Side-chain replacements in a minibinder against a putative XRE family regulator

A largely helical protein surface, rich in arginine, lysine and acidic residues but interspersed with aromatic ones, poses a problem of desolvation. Polar groups give up water when a binder covers them and need new partners in return, while nonpolar groups need a close fit. The site considered here presented such a surface, on a putative transcriptional regulator of the XRE family from Streptomycetaceae.

Target sequence: MMSETTSEEQEQVSGPAFFGKEVRIWRMRAGMSQRELGERANYGQQYVAKVEAGERLASRSFAKVCDEVFGTPGTFVRLREWASLHGYPAWFLPYVQLERQATGISNFSATFIMGMLQTADYARAVFRAAHPREAVDKLDARVERRMRRREVMEKDSPPLEWCVLHEACLRTEVGGRDVMSAQMAHLLEEAESPHVALQVLPFGAGAPPTPGGFTLLRFDEGPGIVYADTAMAGQVIDTPEEVESTTARFDRLRADALDPQGSLAVIRRVMEEFAQ

Starting binder, a helical minibinder of 94 residues: MTRDEIQNGALIYIDIAFYAVVEQGLNPEEVEEHLIESTEELLEGASRDDVEAVRNVFLRSYRRAERNARNERLRAFARILRRVVEHLERRLAS

All structures and effects on binding were computed, not measured, and may be mistaken. Each design was made from, and compared with, the best one so far, called the parent. Replaced positions always belong to the binder.

1. The first design changed S to K at position 61, in helix 3, where the serine had hydrogen-bonded to target E151. The replacement was predicted to be harmful, and the starting binder remained the parent. No reliable pose emerged. Lysine could in principle pair with glutamate, but its length and charge may have been awkward near target R100 and R148.

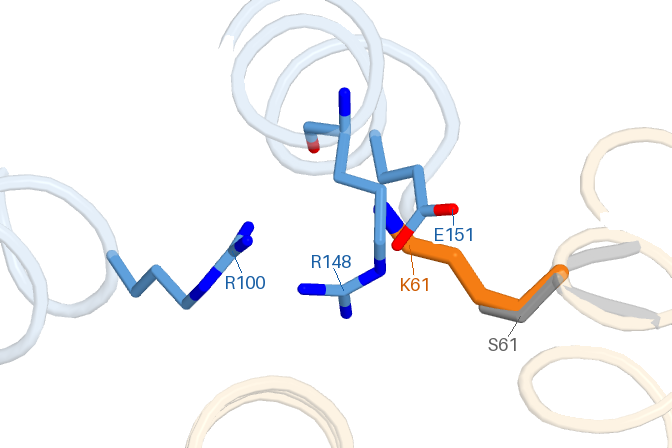
S to K at position 61, overlaid on the parent's pose near target R100, R148 and E151, with the old side chain gray, the new one orange and target residues blue. The close-ups each come from a single predicted structure, whose polar contacts are dashed; the text counts only contacts that most of the models share.

2. Q to E at position 7 was combined with L to K at position 74. Q7, in helix 1, had lain against target D156 and hydrogen-bonded to its backbone, while L74, in helix 4, had rested on target E144. The pair was computed to be strongly unfavorable and was discarded. The binder could not be placed with confidence. A carboxylate beside D156 might have been repelled, although either replacement could have been responsible.

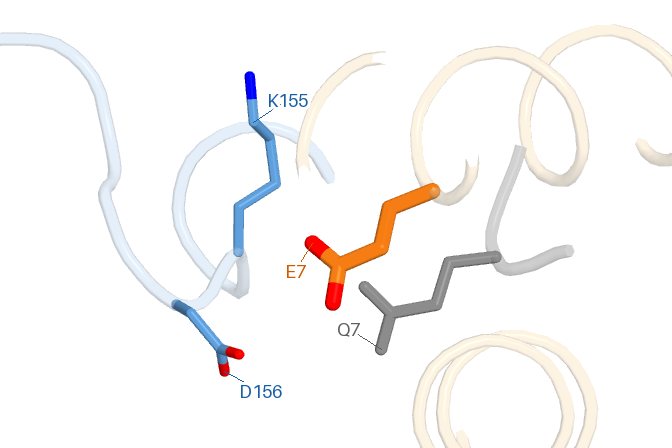
Q to E at position 7, with target K155 and D156.

3. This design carried R to T at position 3, E to Q at position 41, S to T at position 61 and N to S at position 71. R3 and E41 had formed salt bridges with target D156 and target R60, respectively. S61 had bonded to target E151, and N71 had only grazed target D137 and D140. The prediction was that the set was harmful, so it was dropped. With the pose uncertain, the removal of charge pairs was a plausible but untested explanation.

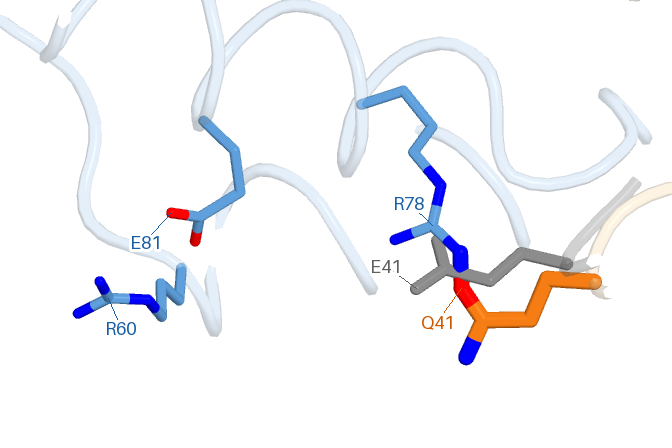
E to Q at position 41, with target R60, R78 and E81.

4. Helix 1 received Q to Y at position 7 and L to D at position 11. Q7 had contacted target D156, and L11 had lain against target R100, E151 and K155. The result was computed to be unfavorable, and the parent was kept. No dependable complex was obtained. Leucine can cover the aliphatic stems of charged residues, whereas aspartate would be costly to bury there, but its effect was not separated from that of the tyrosine.

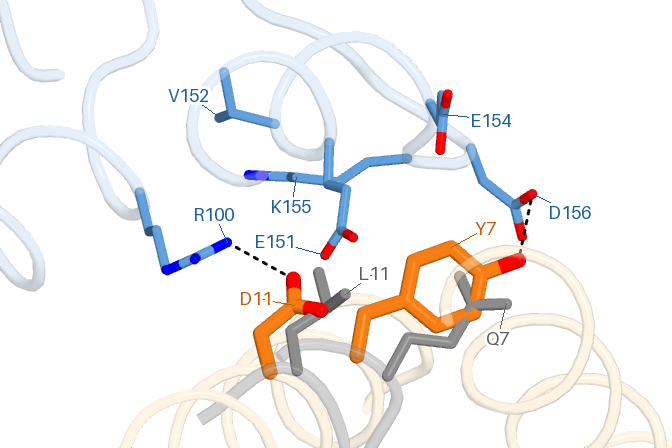
L to D at position 11 and Q to Y at position 7, with target R100, E151, K155 and D156.

5. The replacements were Q to N at position 7, Y to K at position 13, A to Y at position 20 and F to D at position 77. Q7 had touched target D156, Y13 target E81 and F77 target R148, while A20 had no lasting partner. Predicted to be harmful, the combination was not retained. Its placement was unresolved. Exchanging aromatic rings for charges may have weakened the interface or the binder's own fold.

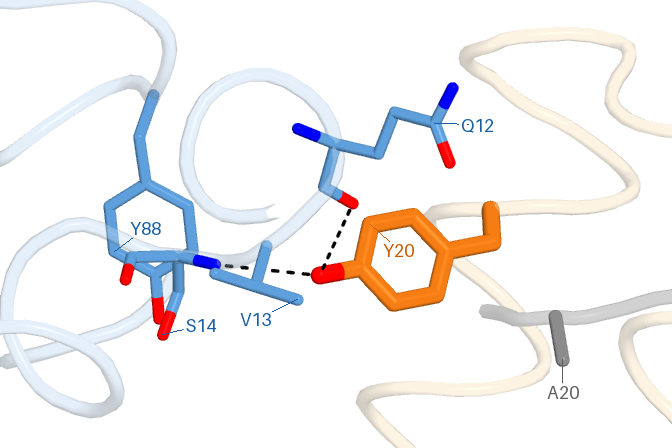
A to Y at position 20, with target Q12, V13, S14 and Y88.

6. E to Y at position 23 altered a helix 1 residue that had formed a salt bridge with target R145. This replacement was computed to be unfavorable and was set aside. It gave no trustworthy pose, but because it was made alone, it suggested that a neutral ring could not stand in for the carboxylate facing that arginine.

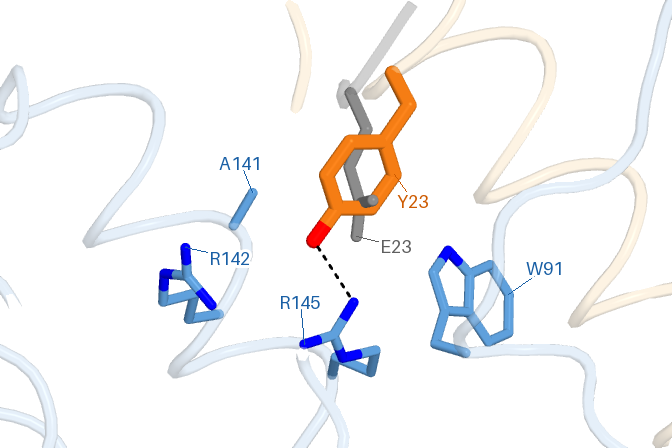
E to Y at position 23, with target W91, A141, R142 and R145.

7. D to W at position 4 and E to D at position 5 were joined by Y to I at position 19 and N to H at position 71. D4 had paired with target K155, and Y19 had lain along target G87, Y88 and P89, hydrogen-bonding to the G87 backbone. E5 and N71 had made little or no contact. The predicted effect was very harmful, and the parent stood. No convincing arrangement was found. Isoleucine lacks the ring and hydroxyl that had met the target loop, though the other changes confounded this reading.

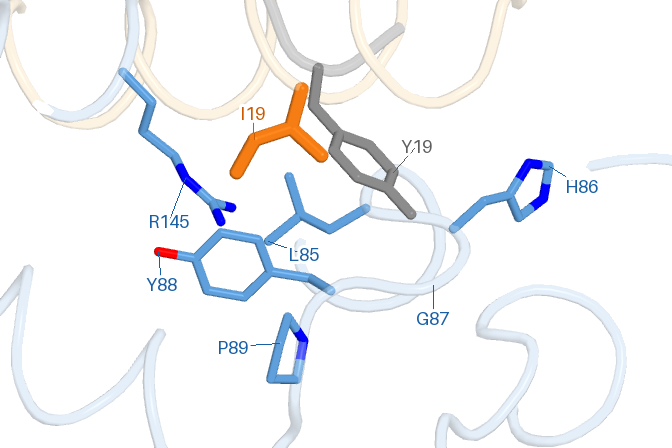
Y to I at position 19, with target L85 to P89 and R145.

8. The next design combined Y to N at position 19, A to R at position 53, A to Y at position 65 and L to H at position 74. Y19 had covered the target loop from G87 to P89. A53 had brushed target D156, and A65 and L74 had bordered target E144. Together these were computed to be highly unfavorable, and none was kept. The pose was indeterminate, so lost aromatic packing could not be distinguished from crowding at the former alanines.

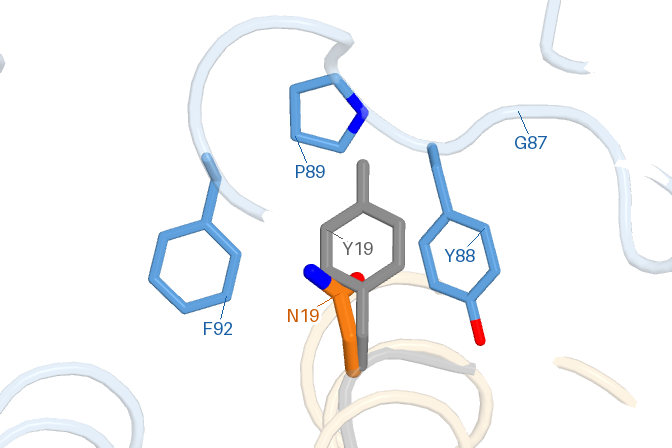
Y to N at position 19, overlaid on the parent's pose, with target G87, Y88, P89 and F92.

9. Q to Y at position 7 and Y to F at position 19 accompanied L to M at position 26 and E to K at position 37. Q7 and Y19 had bonded to the target backbone at D156 and G87, L26 had skimmed target L85, and E37 had paired with target R60. This set was predicted to be harmful and was rejected. The binder's position was again uncertain. The missing hydroxyl or the reversed charge might each have contributed.

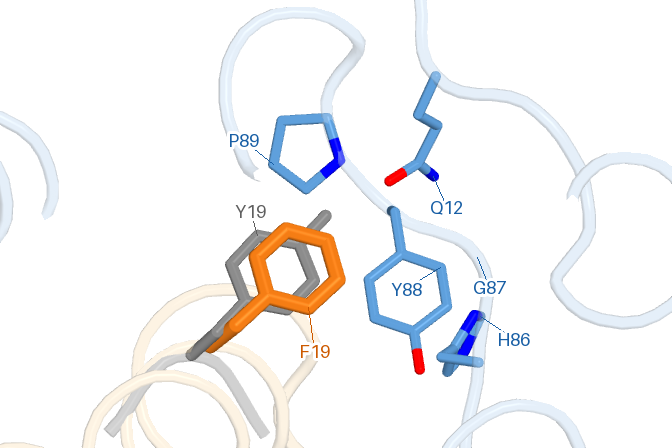
Y to F at position 19, with target Q12, H86, G87, Y88 and P89.

10. N to S at position 8 shortened a helix 1 residue that had hydrogen-bonded to the backbone of target R100 and to target K155, against which it also packed. The replacement was computed to be strongly favorable, and this design became the parent. Serine preserved both hydrogen bonds without the packing on K155, and binder R3 gained contact with target D156. The smaller polar group probably let the helix seat more comfortably.

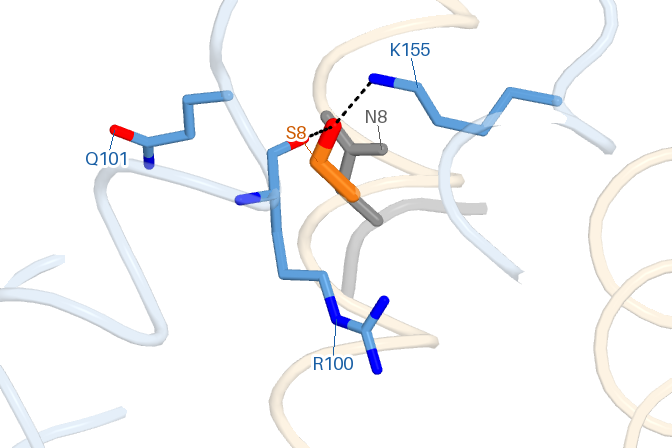
N to S at position 8, with target R100, Q101 and K155.

11. D to N at position 4 neutralized the residue that had formed a salt bridge with target K155. The change was predicted to be harmless but brought no gain, so D4 stayed. Asparagine hydrogen-bonded to the same lysine, implying that a polar partner sufficed near the start of the helix.

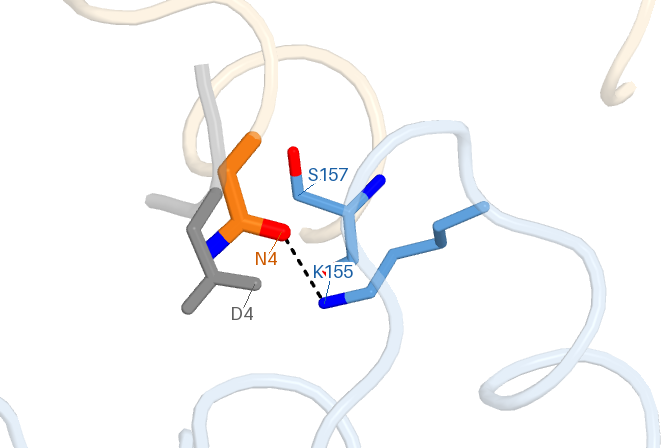
D to N at position 4, with target K155 and S157.

12. This design introduced I to F at position 16, Q to R at position 24, L to K at position 26 and H to L at position 34. I16 had rested on target W82 and L85, and H34, in helix 2, had packed against and hydrogen-bonded to target E81. Q24 and L26 had no persistent contacts in the parent. The set was predicted to be helpful and was carried forward. F16 reached target R78, W82, F92 and L93, while L34 lay against target E81, W82 and L85. R24 and K26 barely reached the target. Binder Y13, V31 and S38 also gained contacts with W82. Better enclosure of this tryptophan was a likely reason, although no replacement could be credited individually.

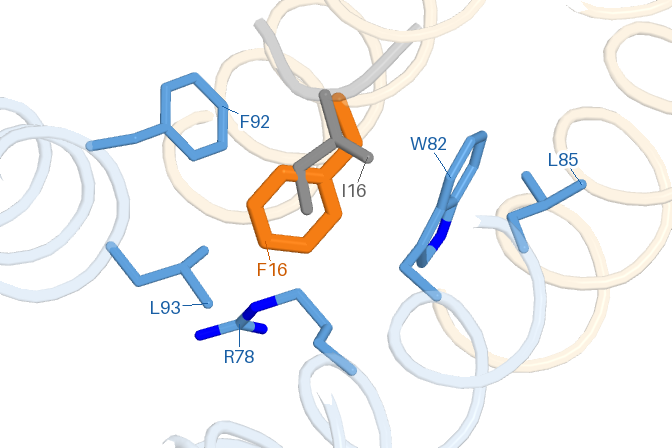
I to F at position 16, with target R78, W82, L85, F92 and L93.

13. S to V at position 8 replaced the serine that had bonded to the target R100 backbone and to target K155. The computed effect was strongly unfavorable, and serine was retained. Valine touched both residues but could bond to neither, and packing was lost between binder Q7 and K155 and between binder I12 and R100. Taken with the asparagine result, this suggested that the position needed to be both small and polar.

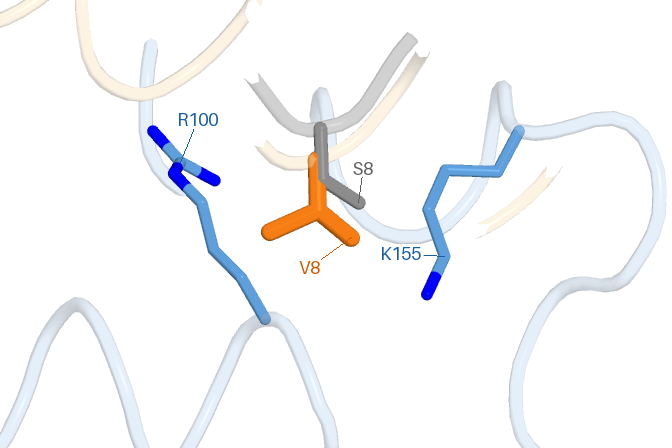
S to V at position 8, with target R100 and K155.

14. N to L at position 68, in helix 3, removed an amide that had touched and hydrogen-bonded to target E144. It was predicted to be harmless, with no real advantage, and the parent was unchanged. Leucine lay against target E144 and M147, so nonpolar contact may have roughly compensated for the hydrogen bond.

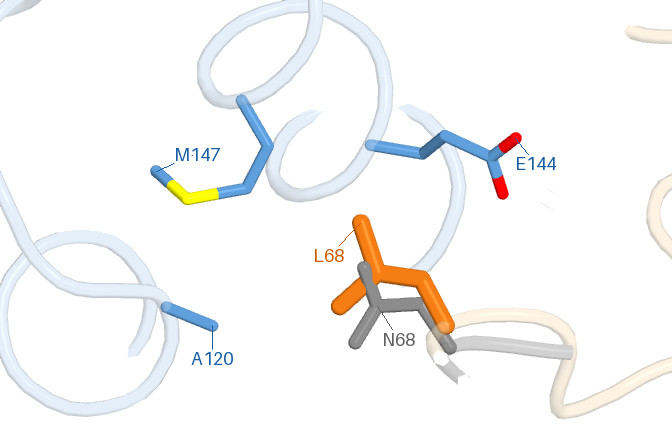
N to L at position 68, with target A120, E144 and M147.

15. N to L at position 68 was next paired with L to Q at position 74. Both original residues had packed against target E144, with N68 also bonding to it. The pair was computed to be favorable and yielded a new parent. L68 again covered target E144 and M147, while Q74 hydrogen-bonded to E144 and the target D140 backbone. Since L68 alone had been neutral, the gain pointed to glutamine, which probably restored a polar partner to the carboxylate. Q74 was not tested without L68.

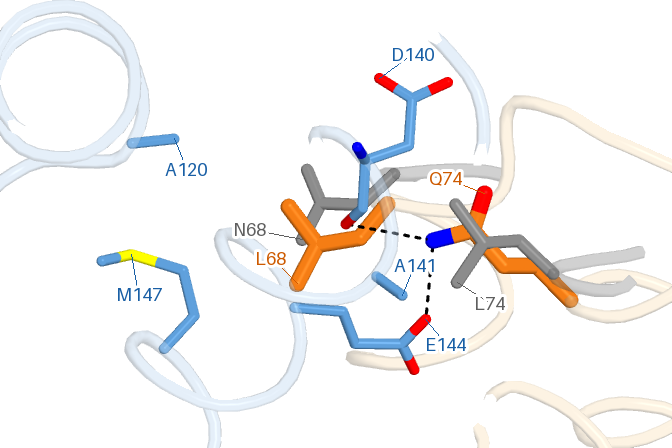
L to Q at position 74 and N to L at position 68, with target A120, D140, A141, E144 and M147.

16. S to T at position 38 added a methyl group to a helix 2 residue that had touched target R78 and hydrogen-bonded to target W82. The prediction was of a harmless change without benefit, and serine stayed. Threonine kept the R78 contact but lost the hydrogen bond, which therefore seemed dispensable.

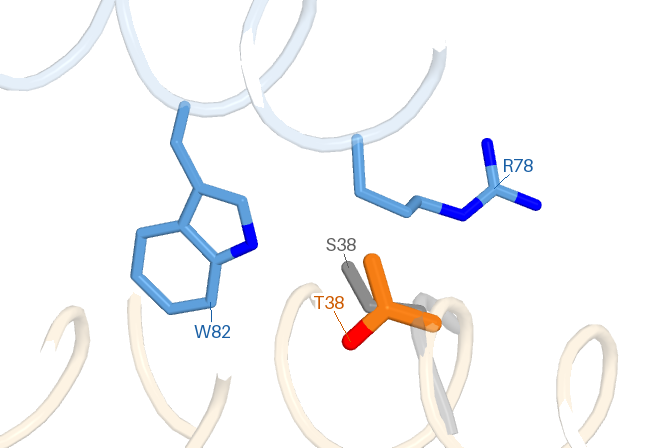
S to T at position 38, with target R78 and W82.

17. T to I at position 39 concerned a helix 2 residue with no stable target contact. The replacement was computed to be neutral and was not adopted. Isoleucine likewise stayed clear of the target, and the contacts gained elsewhere brought no evident advantage.

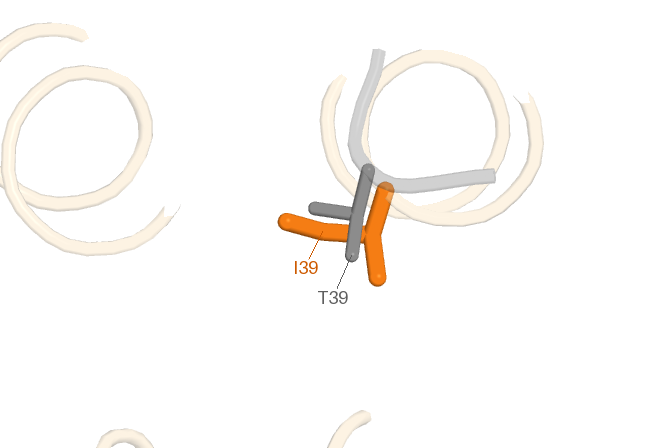
T to I at position 39, with no target residue near enough to be drawn.

The best binder overall was design 15, which carried S8, F16, R24, K26, L34, L68 and Q74. It was predicted to be far more favorable than the starting binder, and its interface was modelled with confidence.

Final sequence: MTRDEIQSGALIYIDFAFYAVVERGKNPEEVEELLIESTEELLEGASRDDVEAVRNVFLRSYRRAERLARNERQRAFARILRRVVEHLERRLAS

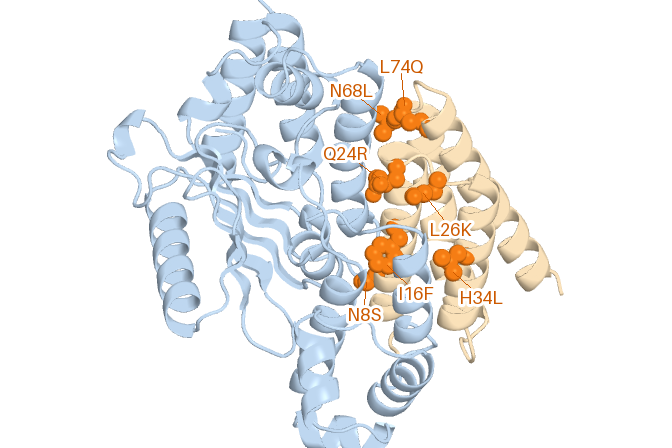
The final complex, with the target pale blue, the binder pale orange and side chains differing from the start shown as orange spheres.

The predictions favored a binder that combined nonpolar packing with compact, well-placed polar groups. The clearest preference was for a small hydrogen-bonding residue at position 8, facing target R100 and K155, where asparagine and valine were both inferior to serine. Around target W82, the favored combination included an aromatic residue at position 16 and an aliphatic one at position 34. Near target E144, leucine at position 68 was best accompanied by a neutral amide at position 74. Positions 4, 38 and 39 tolerated the single replacements tried.

The predictions also favored keeping an acid at position 23 opposite target R145 and serine at position 61 beside target E151, and avoiding tyrosine and lysine, respectively, at those sites. Q7 by target D156, L11 against target R100 and K155, and Y19 on the loop around target Y88 also carried the modelled interface. Their replacement appeared best avoided, with the reservation that they were altered only in combination, in designs whose poses remained uncertain.